# Editing a minibinder against low specificity phosphatase

Target, low specificity phosphatase: MIVVNANEIKKPKVFIMDVDGILTDGSFYYTIEGKVMKKFGADDNDALSLLKPYINIIFVTGDKKGFPISKKRIVDDMHMKLELVSTIKRIDWIKQYYDPEEVIYMGDGIFDHYVMREVGYSISVSNGDNNAKMYADYVTQRNGGSRAVAEACMHILEKFFEKFDPEKLPTEKINVRRDWTV

Starting minibinder: GYTADQVQIMRQETSQLGAALRRALEKSTDGGERRELKAQIEALQPIMMRIHQLEEEVWAANAARAARQ

Predicted structure:
Amino acid sequence: MIVVNANEIKKPKVFIMDVDGILTDGSFYYTIEGKVMKKFGADDNDALSLLKPYINIIFVTGDKKGFPISKKRIVDDMHMKLELVSTIKRIDWIKQYYDPEEVIYMGDGIFDHYVMREVGYSISVSNGDNNAKMYADYVTQRNGGSRAVAEACMHILEKFFEKFDPEKLPTEKINVRRDWTV
Amino acid sequence: GYTADQVQIMRQETSQLGAALRRALEKSTDGGERRELKAQIEALQPIMMRIHQLEEEVWAANAARAARQ
């Protein structure tokens, strides 16, 4: 048996996650006109807002046709970054901007393991593909579209940063706004 | 039975071991070493499957406990 030493997990600088199957359950509403609606969960944005002071957050999607819908939710309403990057090209795109060892990646699909295998910390969801879960450092109990991202945010805070205290109002760190959206 | 935290640690350690083995395989040029590394990577698959089963058992047990309360 060849003995190898696992690298110590580096403190992450960016949390990169897919949209469909992660922020959503992967479903679309379709007509003859194409993709017309996506369903987003409520609690995920609250948890992302708590995480945002600690780490850069970027959503990535390969869904060109559904991109305007995702942009409206993620960019316009949540004020977060969204990039159009196909799953199979995504690891090369990440390497252009980040050291993979400093990346947390959250994915659920049949091709996400290509990214998850190379990043410093990988997360999948309970309703995700078995190959994605095979390569994940953490698998959320909650399903994509049903608080999986909120669970991941709480996990990341506890593991790498400052555990969320539900008894302490977070106004100092996240600049609570009267128009905070969910 | 295992706790959720114990299973999380098992998953993370197994996943990180797999990552270390894959990095070693990428750097290796010796055929014997490469065959051994590939065998070790493959041996992690049933272990990760068992960890996944344990996660499901813990989640089901927690849900059953919550339903009784």
């Amino acid at each position: 048996m060849i003995v190898v030493n696992a690298n110590e997990i580096k403190k992450p600088k960016v949390f990169i996650m897919d949209v469909d199957g992660i922020l959503t359950d992967g479903s679309f509403y379709y007509t003859i006109e194409g993709k017309v609606m996506k369903k987003f969960g409520a609690d995920d944005n609250d948890a992302l807002s708590l995480l945002k002071p600690y780490i850069n957050i970027i959503f990535v999607t390969g869904d060109k046709k559904g991109f305007p819908i995702s942009k409206k939710r993620i960019v316009d309403d949540m004020h977060m970054k969204l990039e159009l990057v196909s799953t199979i090209k995504r690891i090369d795109w990440i390497k252009q901007y980040y050291d993979p060892e400093e990346v947390i990646y959250m994915g659920d699909g049949i091709f996400d393991h290509y990214v998850m295998r190379e990043v410093g910390y990988s997360i999948s969801v309970s309703n995700g593909d078995n190959n994605a879960k095979m390569y994940a450092d953490y698998v959320t109990q909650r399903n994509g579209g049903s608080r999986a991202v909120a669970e991941a945010c709480m996990h990341i805070l506890e593991k790498f940063f400052e555990k969320f205290d539900p008894e302490k109002l977070p106004t100092e760190k996240i600049n609570v706004r009267r128009d905070w959206t969910v | 039975g295992y706790t959720a935290d114990q299973v999380q640690i098992m998953r993370q350690e197994t996943s990180q071991l797999g990552a270390a083995l894959r990095r070693a395989l990428e750097k290796s040029t010796d055929g014997g070493e490469r065959r051994e590394l590939k065998a070790q990577i493959e041996a992690l698959q049933p272990i990760m499957m068992r960890i996944h089963q344990l996660e499901e058992e813990v989640w089901a047990a927690n849900a059953a406990r919550a339903a009784r309360q």

Every structure and binding verdict here comes from computation, not experiment.

## The target's N-terminus and exposed backbone

The first candidate applies Q40M to the starting design, which serves as the baseline. Binder Q40, in helix 2, hydrogen bonds to the backbone of target I2. Evaluated for its effect on binding, Q40M is predicted to be strongly unfavorable, and the baseline stays. The candidate cannot be placed reliably on the target. Methionine has no amide, so the missing backbone bond is a plausible cause.

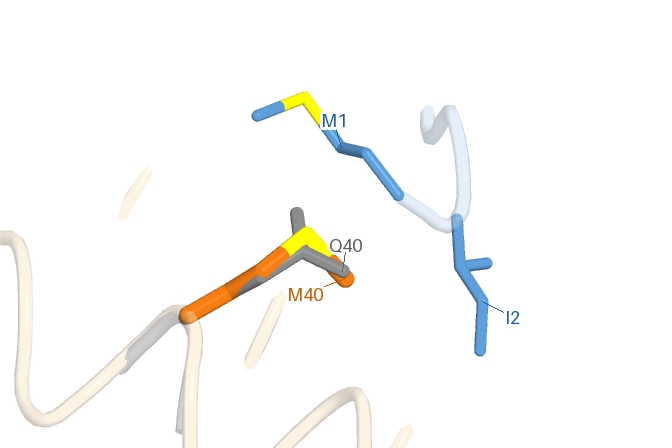
Q40M overlaid on the baseline pose, with the old side chain gray, the new one orange, and target M1 and I2 blue. Only one of the repeated predictions is pictured each time, with dashes for its possible hydrogen bonds; a bond that most other predictions lack is treated as absent in the text.

Q16L changes a helix 1 glutamine that rests against target I9 and hydrogen bonds to target D137 and the G120 backbone. With Q16L, the binder is predicted to bind far less tightly, and the edit is dropped. No dependable binding geometry emerges. Leucine could still offer nonpolar contact, but it probably leaves the glutamine's polar partners unsatisfied.

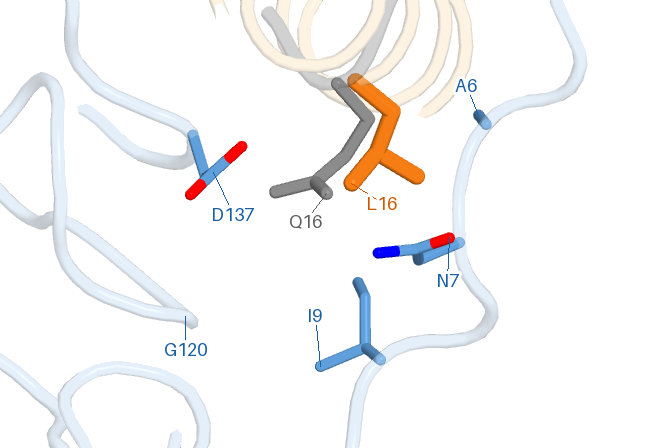
Q16L overlaid on the baseline pose, near target A6, I9, G120 and D137.

E33F replaces a helix 2 glutamate that lies against target I2. For the modelled complex, this is a sharply affinity-reducing change, and it is not kept. The binder's position becomes uncertain. Phenylalanine would ordinarily suit an isoleucine neighbor, so the known contact does not explain the loss.

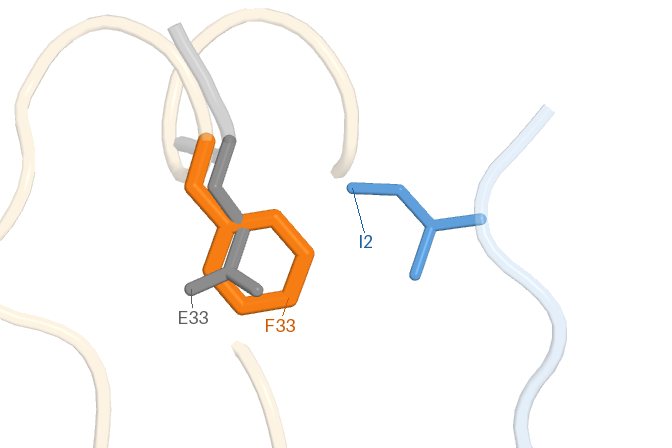
E33F overlaid on the baseline pose, beside target I2.

R11K alters a helix 1 arginine that hydrogen bonds to the backbone of target K133 and A136 and lies along target A136 through V139. The computed call on binding is strongly unfavorable, so R11 remains. The candidate finds no convincing orientation on the target. Lysine preserves the charge, which suggests that the site depends on the reach and shape of arginine's flat guanidinium, a group able to bridge backbone carbonyls.

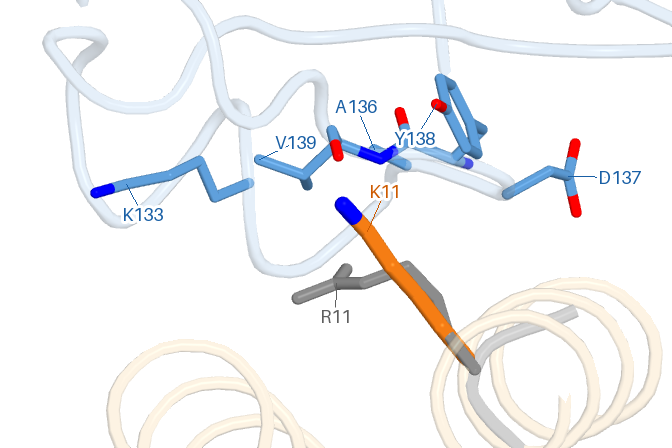
R11K overlaid on the baseline pose, with target K133 and A136 through V139.

## Helix 2 and the target's K133 and K159 sites

H52Q swaps out a helix 2 histidine that sits against target K133. With H52Q, the binder is predicted to bind more tightly, and this candidate becomes the baseline. Q52 only grazes target N130, K133 and M134. Elsewhere, binder E36 gains hydrogen bonds to the backbone of target M1 and I2, while binder S15 and Q16 lose theirs to the backbone of target Y135 and G120, respectively. The benefit may come from the whole binder settling differently, since the local contacts do not account for it.

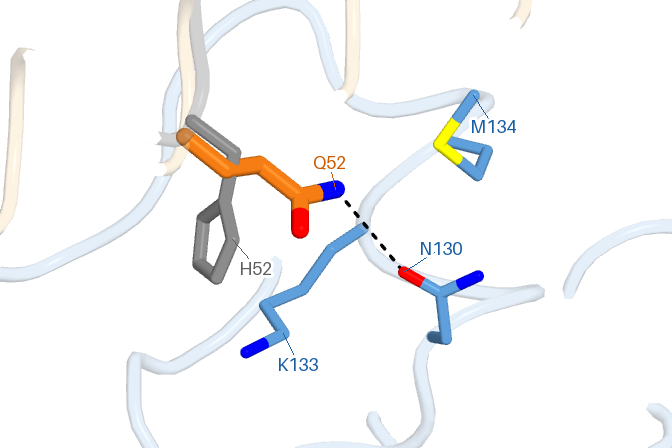
H52Q with target N130, K133 and M134.

Q12F edits a helix 1 glutamine that touches target I9 and hydrogen bonds to target K159. In the predicted complex, Q12F is an affinity-neutral change, and the baseline is unchanged. The ring contacts target I9, Y121, D137 and K159, and binder R23 gains a salt bridge to target E101. Broader packing may roughly repay the lost hydrogen bond.

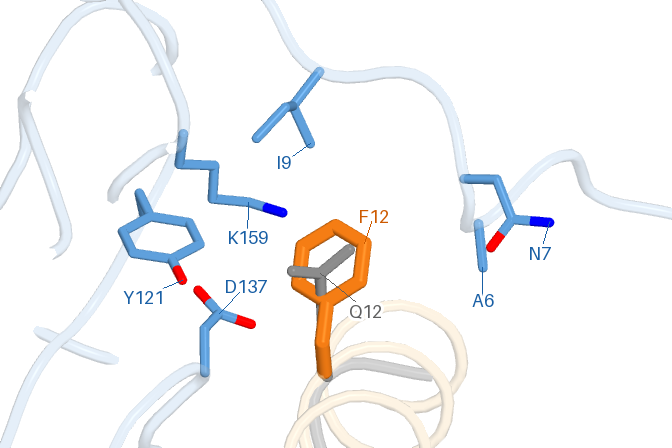
Q12F among target I9, Y121, D137 and K159.

Q12E puts an acid in place of the same glutamine, next to target I9 and K159. Its effect on binding is computed to be neutral, so Q12 stays. E12 meets target I9 and Y121, hydrogen bonds to Y121 and forms a salt bridge with K159. The cost of stripping water from a carboxylate may cancel what the charge pair earns.

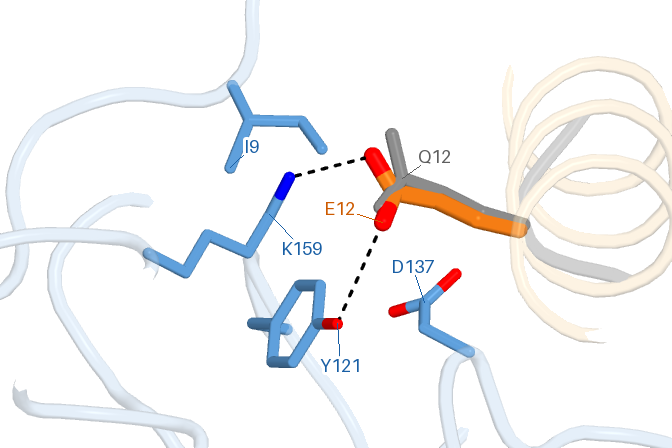
Q12E with target I9, Y121, D137 and K159.

I47L changes a helix 2 isoleucine that has no persistent contact with the target. With I47L, the binder is expected to bind about as tightly, and the edit is not carried forward. L47 also stays clear of the target, although binder Q16 regains its bond to the backbone of target G120. Exchanging similar hydrophobic residues away from the interface probably disturbs little.

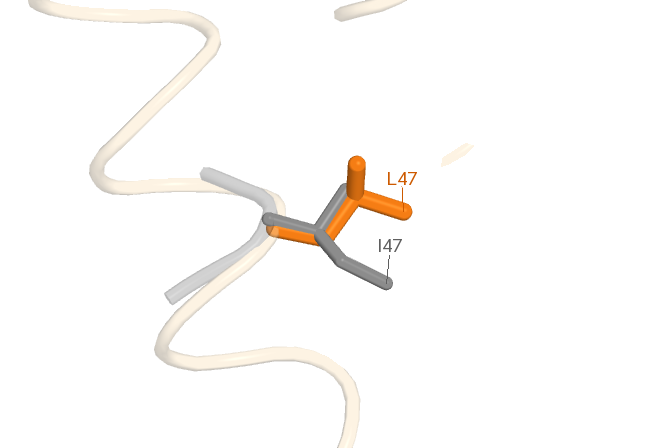
I47L, with no target residue near enough to draw.

## Helix 1 and the surface around target D137

A19K lengthens a helix 1 alanine that makes no lasting contact with the target. For the modelled complex, A19K is a strongly affinity-enhancing change, and it joins H52Q in the baseline. K19 forms a salt bridge with target D137, hydrogen bonds to target S122 and the backbone of M116 and V119, and runs alongside R117 and V119. Binder Q16 recovers its bond to target G120 and now leans on D137, while binder Q12 reaches target Y121. Binder A20 loses contact with target V4, and binder E36 loses its bond to target M1. The likely explanation is that lysine reaches an oxygen-rich site beyond alanine's range, where its ammonium group finds both an opposite charge and acceptors to replace water.

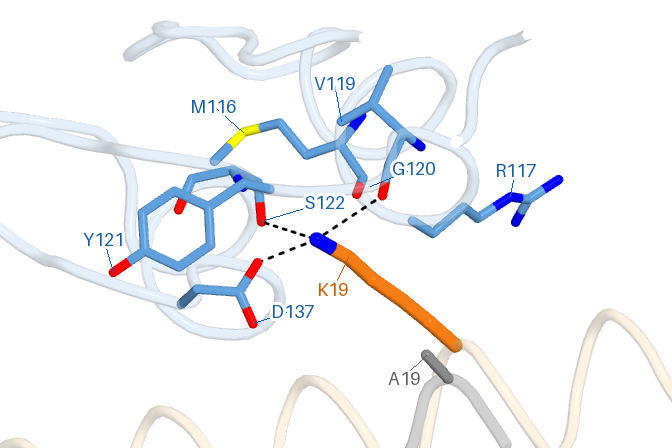
A19K with target M116, R117, V119, S122 and D137.

S15Y replaces a helix 1 serine that touches and hydrogen bonds to target D137. The predicted call on binding is strongly unfavorable, and S15 is retained. The modelled placement is too uncertain to read contacts from. Tyrosine is probably too large for this close approach and may push neighboring binder residues away from their partners.

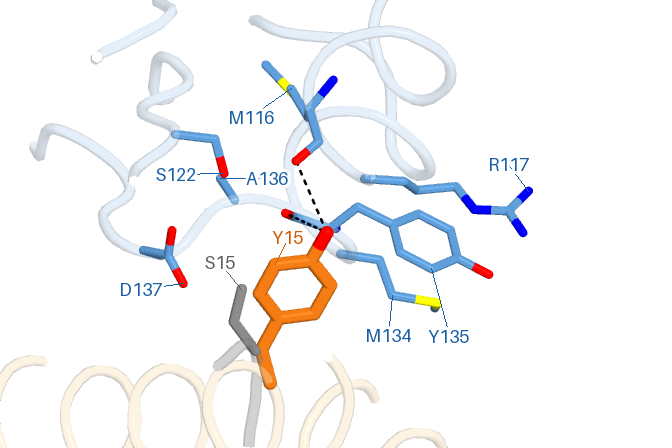
S15Y near target M116, R117, S122, Y135 and D137.

Q12E is now applied to the H52Q+A19K baseline, where binder Q12 contacts target I9 and Y121 and hydrogen bonds to Y121 and K159. With Q12E, the binder is again predicted to bind about as tightly, so the baseline holds. E12 keeps the I9 and Y121 interactions and pairs with the charge of K159, while binder Q52 loses contact with target K133. Glutamine already engages the same partners, so the charge seems to add little.

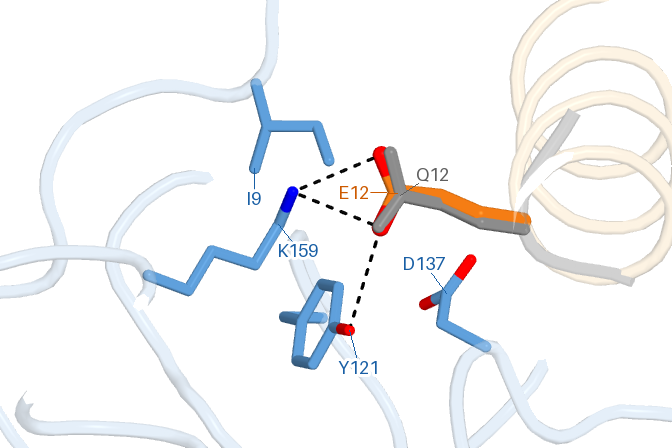
Q12E shown beside target I9, Y121, D137 and K159.

## Target Y135, V139 and the N-terminal loop

E55Q removes the charge from a helix 2 glutamate that only brushes target V139. In the computed complex, E55Q is an affinity-enhancing change, and the baseline becomes H52Q+A19K+E55Q. Q55 still makes only glancing contact with V139. Binder Q8 gains a hydrogen bond to that residue's backbone and binder A20 returns to target V4, while binder R11 loses its bond to target A136. The effect looks indirect: a neutral amide may sit more easily near the target strand and let Q8 engage it.

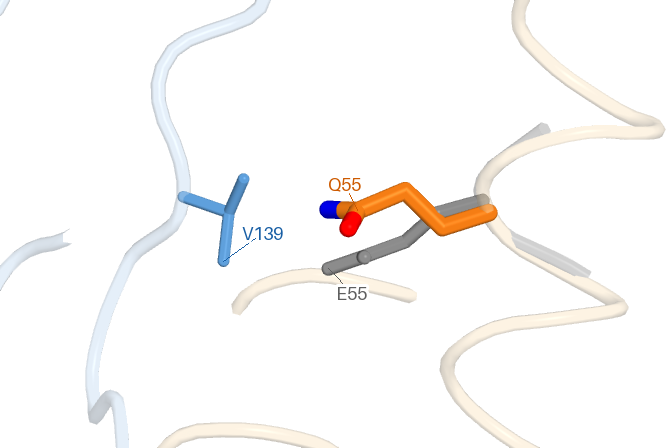
E55Q beside target V139.

Q45M changes a helix 2 glutamine that hydrogen bonds to target Y135. Evaluated for binding, it receives a neutral prediction and is not adopted. M45 lies against target M134 and Y135. Nonpolar contact with those side chains appears to be a fair trade for the hydrogen bond.

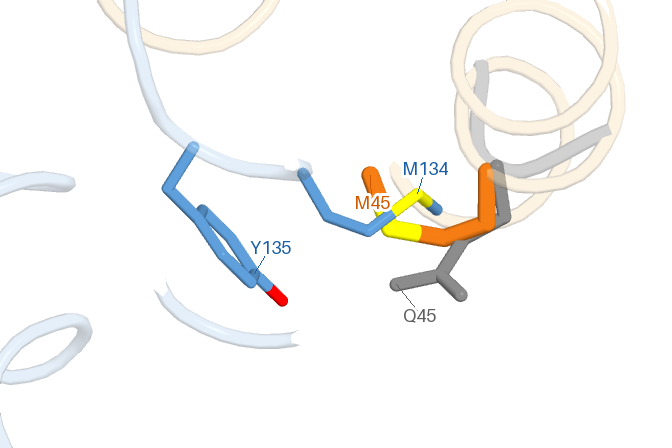
Q45M with target M134 and Y135.

Q16V shortens the helix 1 glutamine that contacts target I9 and D137 and hydrogen bonds to D137 and the G120 backbone. With Q16V, the binder is predicted to bind less tightly, so Q16 stays. V16 reaches only target A6. Binder K19 loses its bond to target M116 and its packing against V119, although binder E56 gains a salt bridge to target K133. As with leucine, the missing amide is the likely cause, and Q16 may also help seat K19.

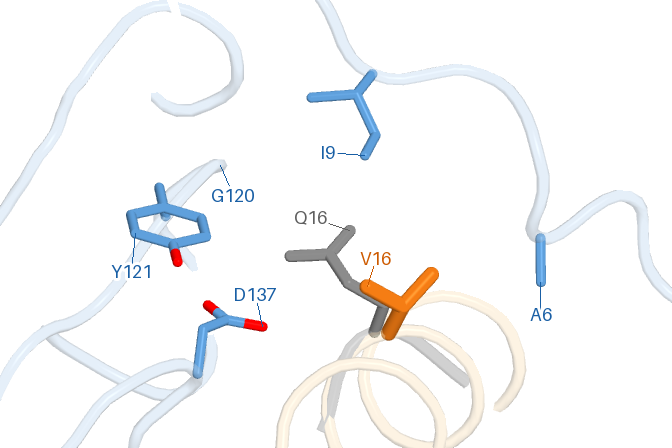
Q16V with target A6, I9, G120 and D137.

A20S adds a hydroxyl to a helix 1 alanine nestled against target V4 and A6. For the modelled complex, A20S is an affinity-neutral change, and the baseline keeps alanine. S20 skims target V4 through N7. Serine is probably small enough to fit, and the alanine's packing may contribute little.

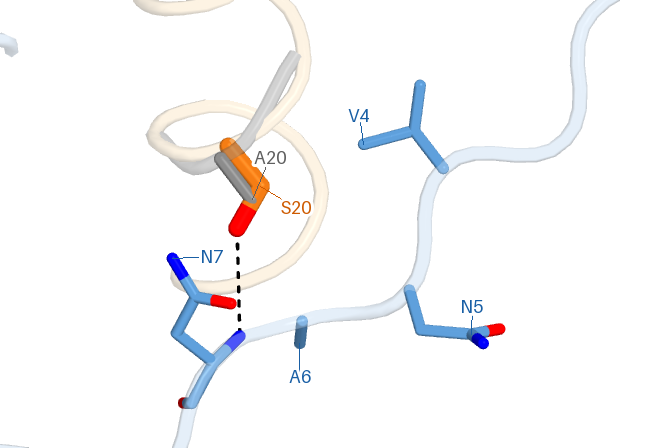
A20S alongside target V4, N5, A6 and N7.

E33Y replaces the helix 2 glutamate that rests on target I2. The computed call on binding is neutral, and the baseline stands. Y33 keeps the I2 contact, and binder Q40 now touches I2 as well. An aromatic ring can therefore fit in this model. The contrast with E33F could reflect tyrosine's hydroxyl or the stronger predicted baseline, and these candidates cannot separate the two.

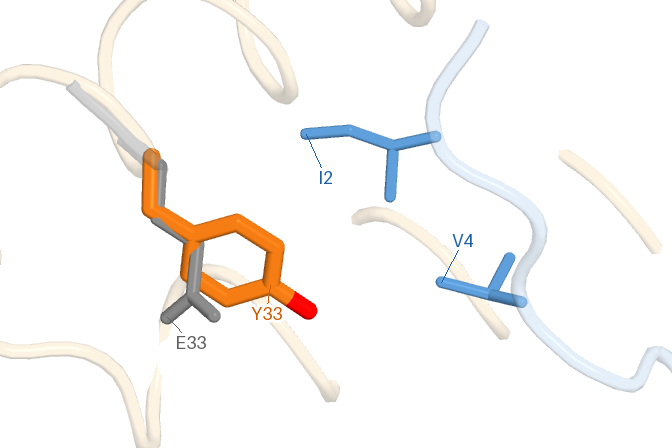
E33Y with target I2 and V4.

## The whole interface

The best design overall carries A19K+H52Q+E55Q and is predicted to bind far better than the start, with a confidently modelled interface.

Its sequence: GYTADQVQIMRQETSQLGKALRRALEKSTDGGERRELKAQIEALQPIMMRIQQLQEEVWAANAARAARQ

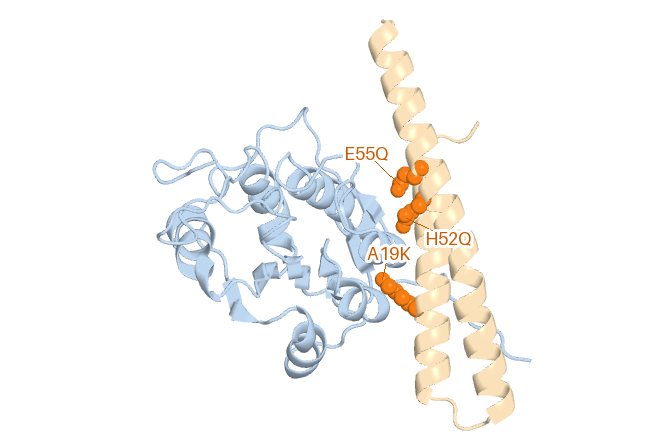
The final complex, with the target pale blue, the binder pale orange, and the A19K, H52Q and E55Q side chains as orange spheres.

The predictions favor a binder whose helix 1 supplies well-fitted polar side chains to target D137 and the nearby backbone. That means lysine at binder position 19 for the oxygen-rich site, glutamine at 16, a small hydrogen-bonding serine at 15, and arginine at 11. On helix 2, they favor glutamine over histidine at 52 and over glutamate at 55, apparently for indirect reasons. Glutamine also beats methionine at 40 in the starting design, although its backbone bond is absent from the final model.

Nonpolar contacts surround this polar center: binder L21 and L37 meet target V4 and I2, binder M48 and M49 cover target M134, and binder W59 lies on target S126 and V139 through Q141. No candidate tests how much these matter. Binder positions 12, 20, 45 and 47 tolerate the replacements tried without predicted gain, and aromatics at 33 give mixed results. The predictions argue most clearly against aliphatic residues at 16, a bulky ring at 15, and treating lysine as a substitute for arginine at 11.